# Tuning a nanobody against a dehydrogenase domain protein

The target is a D-isomer specific 2-hydroxyacid dehydrogenase catalytic domain-containing protein from Actinomycetota, possibly just one domain of it: MSVVAYAPDLIDRSKLSAAAPELRFVNRPGDLAAAAVGAELVVVDLARPGVLEVLAEVTAVARVIGFGSHVDRATLEQADAAGCEAMPRSQFFRSLGELLSP

The starting binder is a 125-residue nanobody: EVQLVESGGGLVQPGGSLRLSCAASGFTIELYYMSWVRQAPGKGLEWIGRIGLMGRTEYNPSLKSLVTISRDNSKNTLYLQMNSLRAEDTATYYCARSTARKSIGGQVIYYMDYWGQGTTVTVSS

Structure prediction before any mutation:
């Protein structure tokens, strides 16, 4: 499965790389839409500045899963409205094997 | 393997109520958008509603007063509660999983990748 991610936290990146060794990271939210072309899945950290603003563009070209704080329901709901499959961090990282498995 | 198995259909009198179940295996239902769809005899598919990852529901406006979608994540099971049933609610009812979503023209489009075999509801006196 070809996976592209924007997740700048180093621990998060380590967990993502372990679950999907061929995953590619991008360094800026603005790079997501171009990197998403041909990707089967895009993964985004919804807590990061600039991510919400690009979501509609990214979801137009790829399936997008986003993780964020369970207490920031407004961010999760806004991402969902933009076409992103938004979920709390704990749910996302608990389910990495299922979500990133081909 | 992904499987969806609907149950709970049958014969019910007009005005009655019925709860349909959809048992999922091979995946965790709370990680996906799950939908109910029905097909009346000789008609096309009609979308009933959807439950999202965070538990929010969205319904076909023409049906929303008659139906409630819920799920039990511990049983990996989706439910459709139907009330005040009418003859026109006679149909085969399917549950379906969605993972492929697209934002097209500001509209979110859901693509259903797995379907159950359906359960038949007949509303007749």
């Amino acid at each position: 499965m070809s996976v592209v991610a924007y997740a700048p936290d180093l621990i998060d990146r380590s967990k993502l790389s372990a679950a999907a060794p061929e995953l590619r990271f991008v360094n800026r939210p603005g790079d997501l839409a171009a990197a998403a072309v041909g990707a089967e899945l895009v993964v985004v950290d919804l807590a990061r500045p600039g991510v919400l603003e690009v979501l509609a563009e990214v979801t137009a070209v790829a399936r997008v899963i986003g993780f964020g704080s369970h207490v920031d329901r407004a961010t999760l709901e806004q991402a969902d409205a933009a076409g992103c499959e938004a979920m709390p961090r704990s749910q996302f990282f608990r389910s990495l094997g299922e979500l990133l498995s081909p | 393997e992904v499987q969806l198995v609907e149950s709970g259909g049958g014969l019910v009198q007009p005005g009655g109520s019925l709860r349909l179940s959809c048992a999922a295996s091979g995946f965790t239902i709370e990680l996906y958008y799950m939908s109910w769809v029905r097909q009346a005899p000789g008609k096309g598919l009609e979308w009933i509603g959807r439950i999202g990852l965070m538990g929010r529901t969205e319904y076909n406006p023409s049906l929303k007063s008659l139906v409630t979608i819920s799920r039990d994540n511990s049983k990996n099971t989706l439910y459709l509660q139907m009330n005040s049933l009418r003859a026109e609610d006679t149909a085969t009812y399917y549950c379906a999983r969605s993972t492929a979503r697209k934002s097209i023209g500001g509209q979110v489009i859901y693509y259903m990748d797995y379907w159950g075999q359906g359960t038949t509801v007949t509303v007749s006196s």

The target site spans a strand, E85 to P88, and nearby helices and loops, mixing nonpolar side chains with charged ones. All three binding loops of the nanobody, CDR1 to CDR3, reach it. Numbering is sequential along each chain and follows no antibody scheme.

Every structure and binding outcome here is computed, with no measurement behind it. Each mutant carries swaps in the binder and is compared with the parent, the best design so far.

## 1. Y32D

Problem: Y32 in CDR1 grazes target R63 and E98. What does aspartate do here?

Solution: It is predicted to diminish binding sharply. No reliable pose emerges, but a negative charge near target E98 may be to blame.

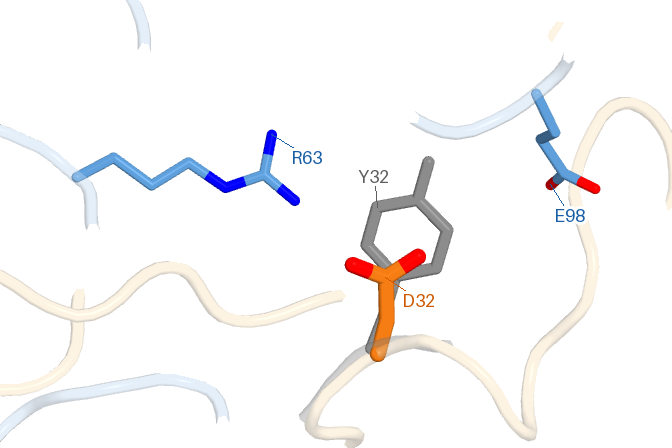
Y32D overlaid on the parent's pose near target R63 and E98, with the old side chain gray, the new orange and target residues blue. Dashes in these pictures mark polar contacts in a single prediction; the text follows the consensus of the predictions, so the two can differ.

## 2. V108T

Problem: V108 in CDR3 rests against target G83. How does threonine compare?

Solution: The predicted effect is negative, and the pose is uncertain. Threonine keeps valine's shape but trades a methyl for a hydroxyl, suggesting that this contact prefers a nonpolar surface.

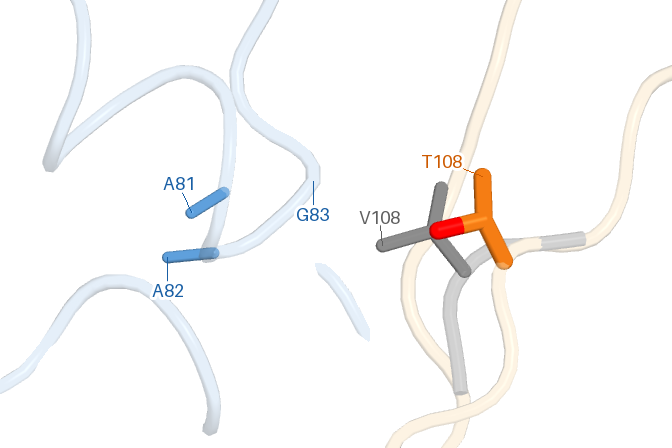
V108T beside target A81, A82 and G83.

## 3. K102W

Problem: K102 in CDR3 brushes target T59 and A60. What happens with tryptophan?

Solution: The swap is computed to be neutral, so lysine stays. Tryptophan lies against target A56, T59, A60 and A82 and makes a backbone hydrogen bond to T59, yet these contacts bring no clear gain.

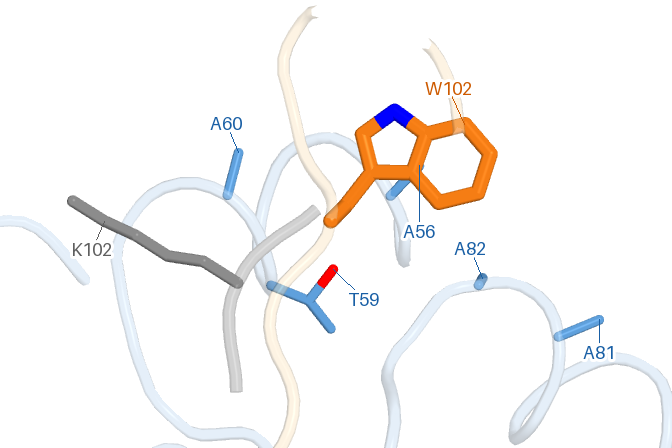
K102W with target A56, T59, A60 and A82.

## 4. T99W

Problem: T99 in CDR3 leans on target R63. How does tryptophan fare here?

Solution: It is predicted to be very harmful, leaving no dependable pose. The double ring probably needs more room than this spot offers.

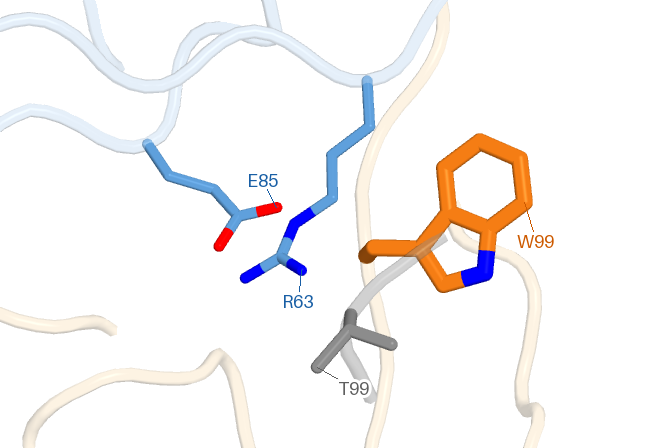
T99W near target R63 and E85.

## 5. L31G

Problem: L31 in CDR1 nestles among target M87, Q91, S95, E98 and L99. What if it becomes glycine?

Solution: The predicted effect is strongly negative, and the binder cannot be placed reliably. Removing the side chain likely empties a partly hydrophobic pocket and may loosen the loop.

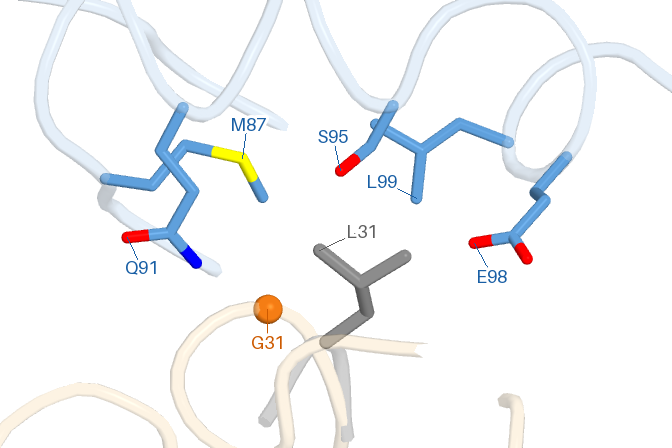
L31G amid target M87, Q91, S95, E98 and L99.

## 6. R101K

Problem: R101 in CDR3 skims target T59, A62 and G83. What does lysine change?

Solution: Predicted binding holds level, and the parent keeps arginine. Lysine preserves the positive charge and the same faint contacts, which may explain the tie.

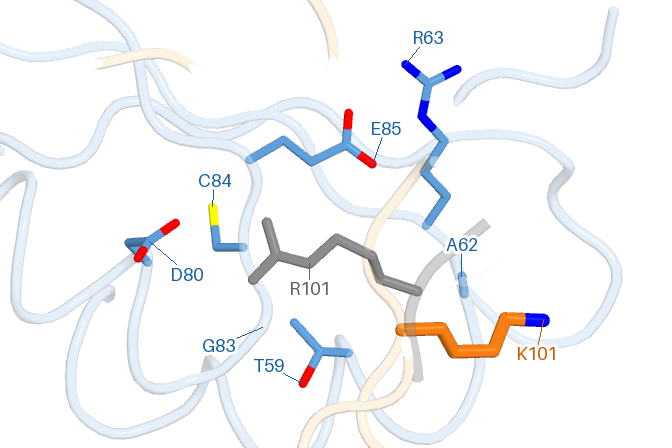
R101K near target T59, A62 and G83.

## 7. F27Y+M54E

Problem: F27 in CDR1 just reaches target E98, while M54 in CDR2 lies across target L76, E77 and D80. What do tyrosine and glutamate do together?

Solution: The pair is computed to be highly unfavorable, with no trustworthy pose. Glutamate beside two target acids suggests repulsion, though neither swap is tested alone.

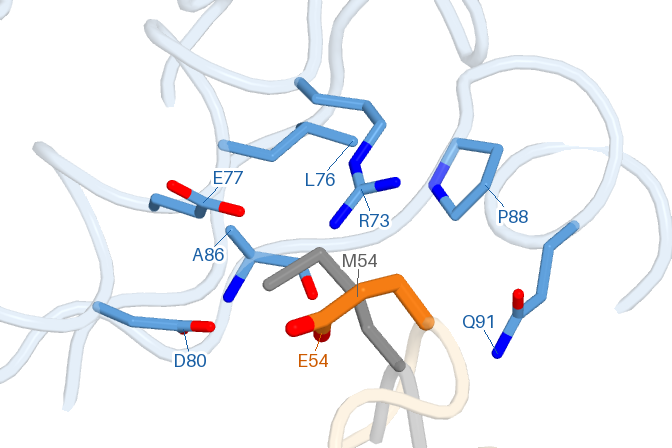
M54E with target R73, L76, E77 and D80.

## 8. K102L

Problem: Binder K102 still makes only glancing contact with target T59 and A60. How does leucine compare?

Solution: Leucine is predicted to boost binding, and this mutant becomes the parent. L102 sits against target A56 and T59, and its backbone hydrogen-bonds to that of T59. A nonpolar side chain plausibly suits these small residues, although the contacts do not explain why tryptophan brings no similar gain.

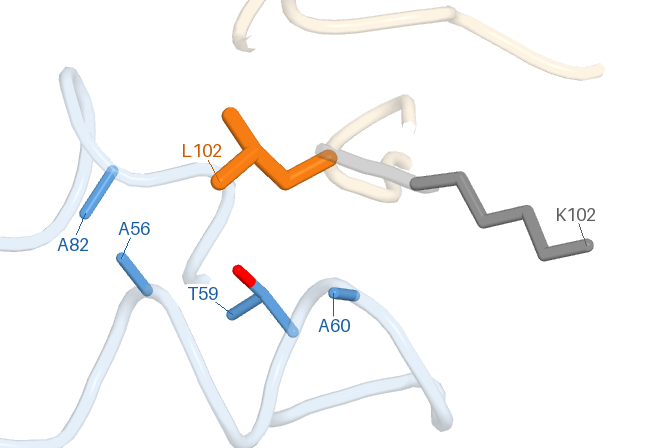
K102L beside target A56, T59, A60 and A82.

## 9. Y32W

Problem: Binder Y32 lightly touches target R63 and E98. What does a larger aromatic ring do?

Solution: Tryptophan is predicted to be harmful. It presses on target R63, while binder E30 gains a salt bridge to target R94 and binder Y33 settles against target E85. These added contacts leave the decline unexplained.

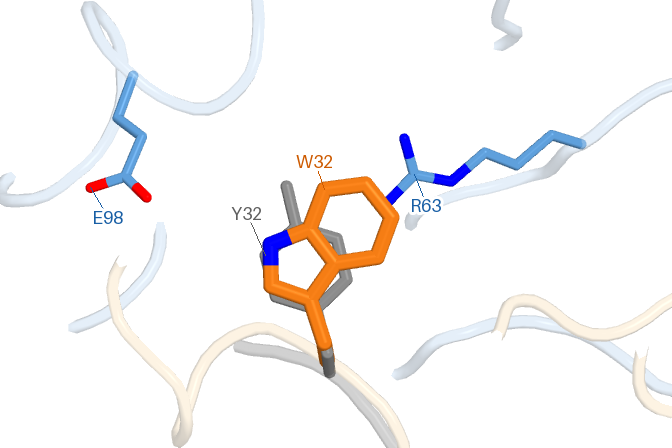
Y32W near target R63 and E98.

## 10. L102Y

Problem: Binder L102 meets target A56 and T59, with a backbone hydrogen bond to the latter. What about tyrosine?

Solution: The swap is predicted to be harmless but no advance, so leucine stays. Tyrosine keeps those contacts, adds target A60 and A82, and hydrogen-bonds to the backbone of target A81. Binder Y33 also gains contact with target E85. Losses may offset this: binder E30 stops packing against target Q91, and binder A100 loses its backbone hydrogen bond to target E85.

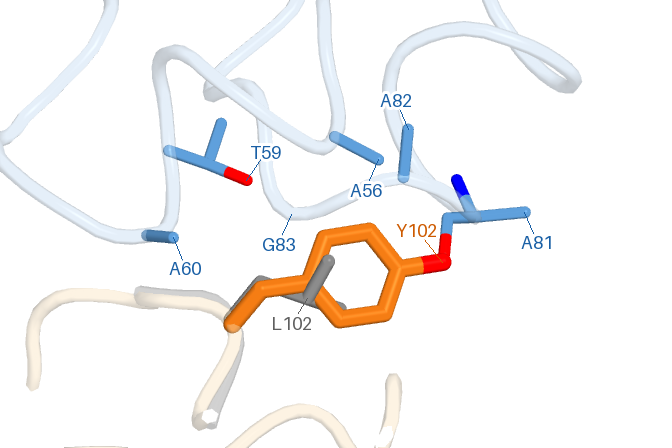
L102Y with target A56, T59, A60, A81 and A82.

## 11. M54N

Problem: In this parent, M54 covers target L76 and E77. How does the shorter, polar asparagine fare?

Solution: It is predicted to diminish binding. N54 trades that packing for a hydrogen bond to target D80, probably a poor exchange for nonpolar contact. Elsewhere, binder E30, Y33 and L53 gain contacts, while binder L31 loses its packing against target Q91.

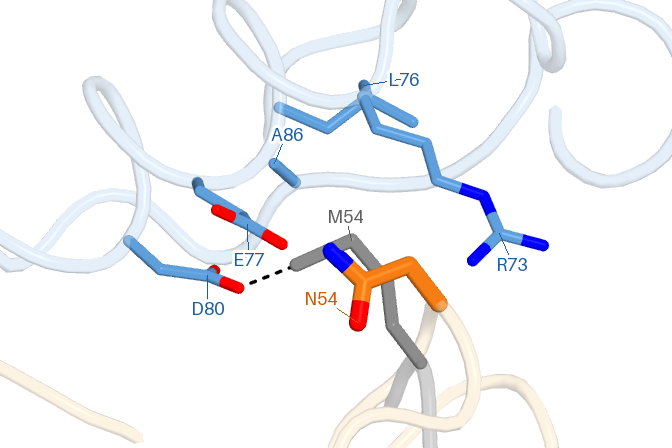
M54N near target L76, E77 and D80.

## 12. T99S

Problem: Binder T99 now rests on both target R63 and E85. What happens with serine, one methyl group smaller?

Solution: The computed result is strongly unfavorable. S99 hardly reaches either residue. Together with T99W, this suggests a snug space that threonine fills without crowding.

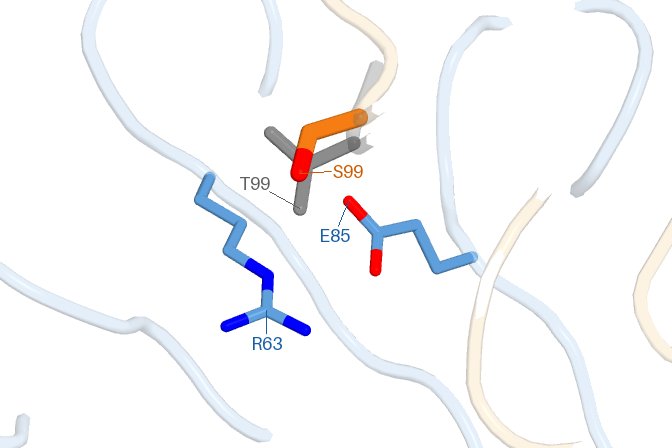
T99S beside target R63 and E85.

## 13. L53Y

Problem: L53 in CDR2 sits on the target strand at E85 and M87. What does tyrosine do there?

Solution: A large drop in binding is predicted, and the pose is unresolved. The long, rigid ring may not fit against the strand.

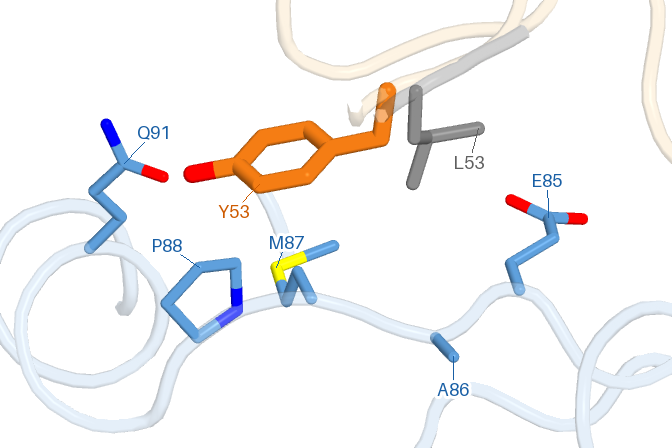
L53Y with target E85, M87 and Q91.

## 14. L31Y

Problem: Binder L31 contacts target M87, Q91, S95, E98 and L99. What if it grows to tyrosine?

Solution: This mutant is predicted to be very harmful and yields no convincing pose. Tyrosine may overfill the pocket that glycine would leave empty.

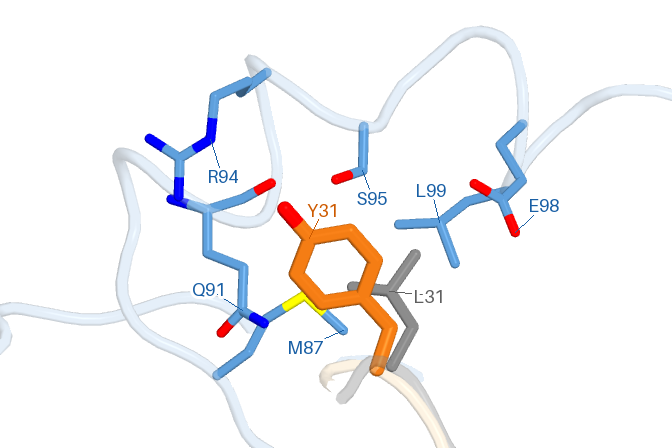
L31Y overlaid on the parent's pose among target M87, Q91, S95, E98 and L99.

## 15. E30L

Problem: E30 in CDR1 lies against target Q91 and hydrogen-bonds to it. How does leucine compare?

Solution: The predicted effect is negative. L30 still touches target Q91, but its side chain cannot hydrogen-bond, so the polar part of this contact appears to matter.

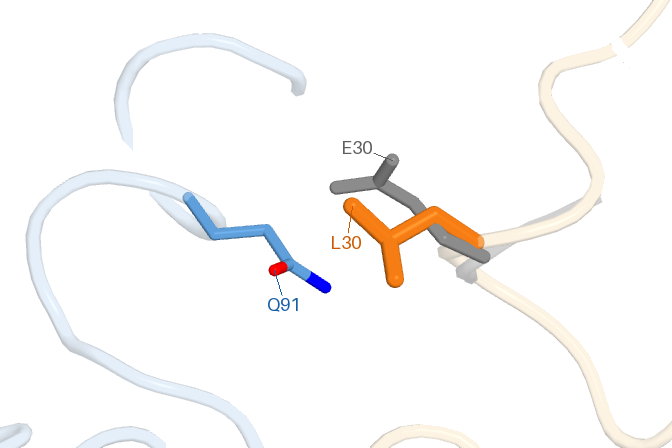
E30L beside target Q91.

## 16. Y33H+A100K

Problem: Y33 in CDR1 hydrogen-bonds to target D80, and A100 in CDR3 makes a backbone hydrogen bond to target E85. What follows from histidine and lysine?

Solution: Together they are predicted to diminish binding greatly, with no settled pose. Histidine may fall short of target D80, or lysine may crowd the strand, but the effects cannot be separated.

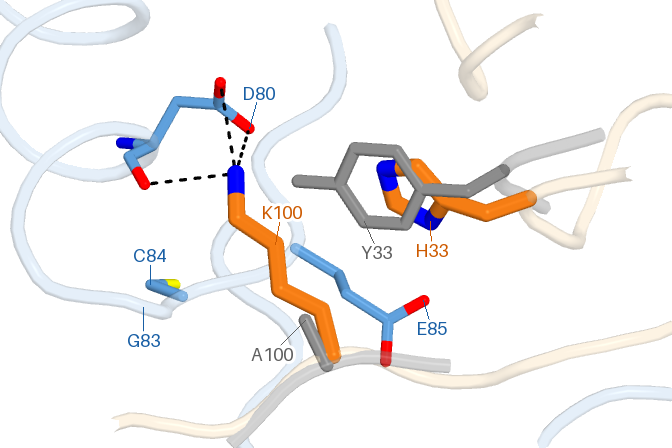
Y33H+A100K near target D80, G83, C84 and E85.

## 17. M54L+R56K

Problem: In CDR2, M54 rests on target L76 and E77, while R56 now only grazes target E77. What do leucine and lysine change?

Solution: The pair is computed to be favorable, and both swaps pass into the parent. L54 keeps the packing and adds a backbone hydrogen bond to target R73, while K56 makes no lasting contact. Leucine may seat the loop better, but neither swap can be credited alone.

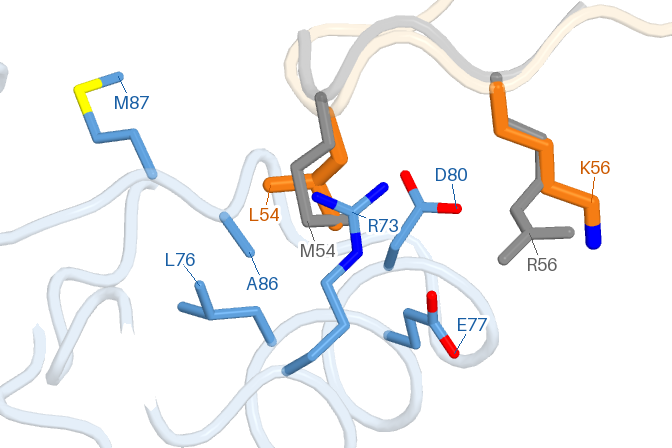
M54L+R56K with target R73, L76, E77 and D80.

## 18. Y32R

Problem: Binder Y32 remains at the fringe of target R63 and E98. What does a positive charge do?

Solution: Predicted binding is about the same, so tyrosine stays. R32 sits near the like charge of target R63. Binder T99 trades its packing for a hydrogen bond to target E85, and binder L53 slips off target M87. The contacts do not show why this balances out.

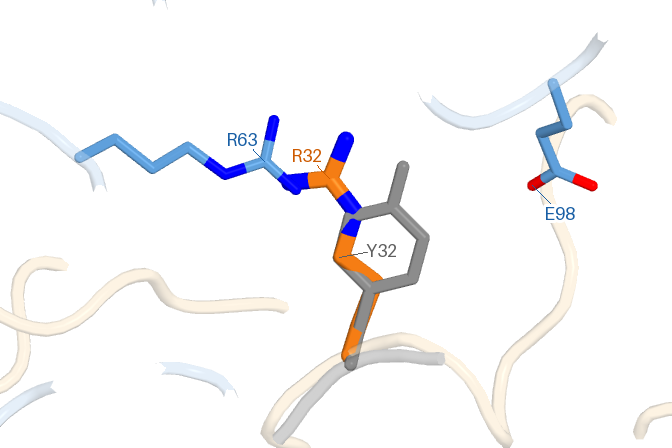
Y32R near target R63 and E98.

## 19. L53I

Problem: Binder L53 lies against target E85 and M87. How does its isomer, isoleucine, fare?

Solution: The swap is predicted to be helpful and is kept. I53 touches the same residues, while binder E30 switches to a backbone hydrogen bond with target Q91 and gains a salt bridge to target R94. Branching closer to the backbone may subtly adjust how the neighboring loops sit.

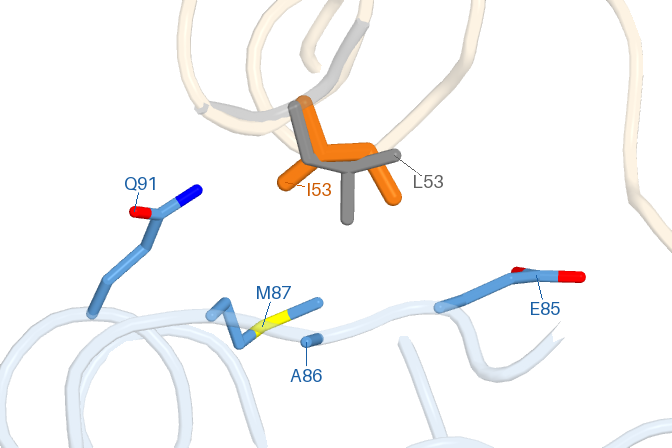
L53I beside target E85, A86, M87 and Q91.

## The resulting design

The best design carries L53I+M54L+R56K+K102L. It has a confidently modelled interface and is predicted to bind far better than the starting nanobody.

Its sequence is: EVQLVESGGGLVQPGGSLRLSCAASGFTIELYYMSWVRQAPGKGLEWIGRIGILGKTEYNPSLKSLVTISRDNSKNTLYLQMNSLRAEDTATYYCARSTARLSIGGQVIYYMDYWGQGTTVTVSS

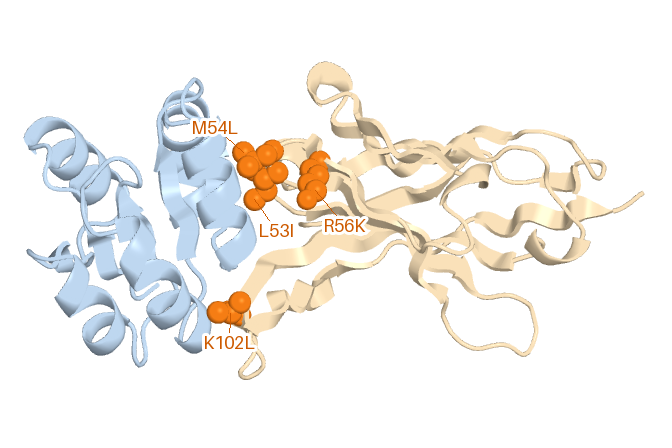
The whole final complex, with the target pale blue, the binder pale orange and the side chains changed from the start as orange spheres.

## What this target wants

The predictions favor medium-sized nonpolar side chains at the binder's packing positions: L31 among target M87, S95 and L99, I53 on the strand, L54 against target L76 and E77, and V108 on target G83. Binder position 102, beside target A56 and T59, accepts leucine or tyrosine about equally. Position 99, against target R63 and E85, favors threonine over both serine and tryptophan.

Polar contacts surround this packing in the model. Binder T28 hydrogen-bonds to target E98, binder E30 pairs with target Q91 and R94, binder Y33 reaches target D80, and the CDR3 backbone bonds to target E85 and T59.

In the binder, the predictions argue against bulky rings at 31, 53 and 99, shrinking 31 or 99, polar replacements at 54 and 108, leucine at 30, and aspartate or tryptophan at 32. They favor a close match of size and chemistry at each position over simply adding contacts.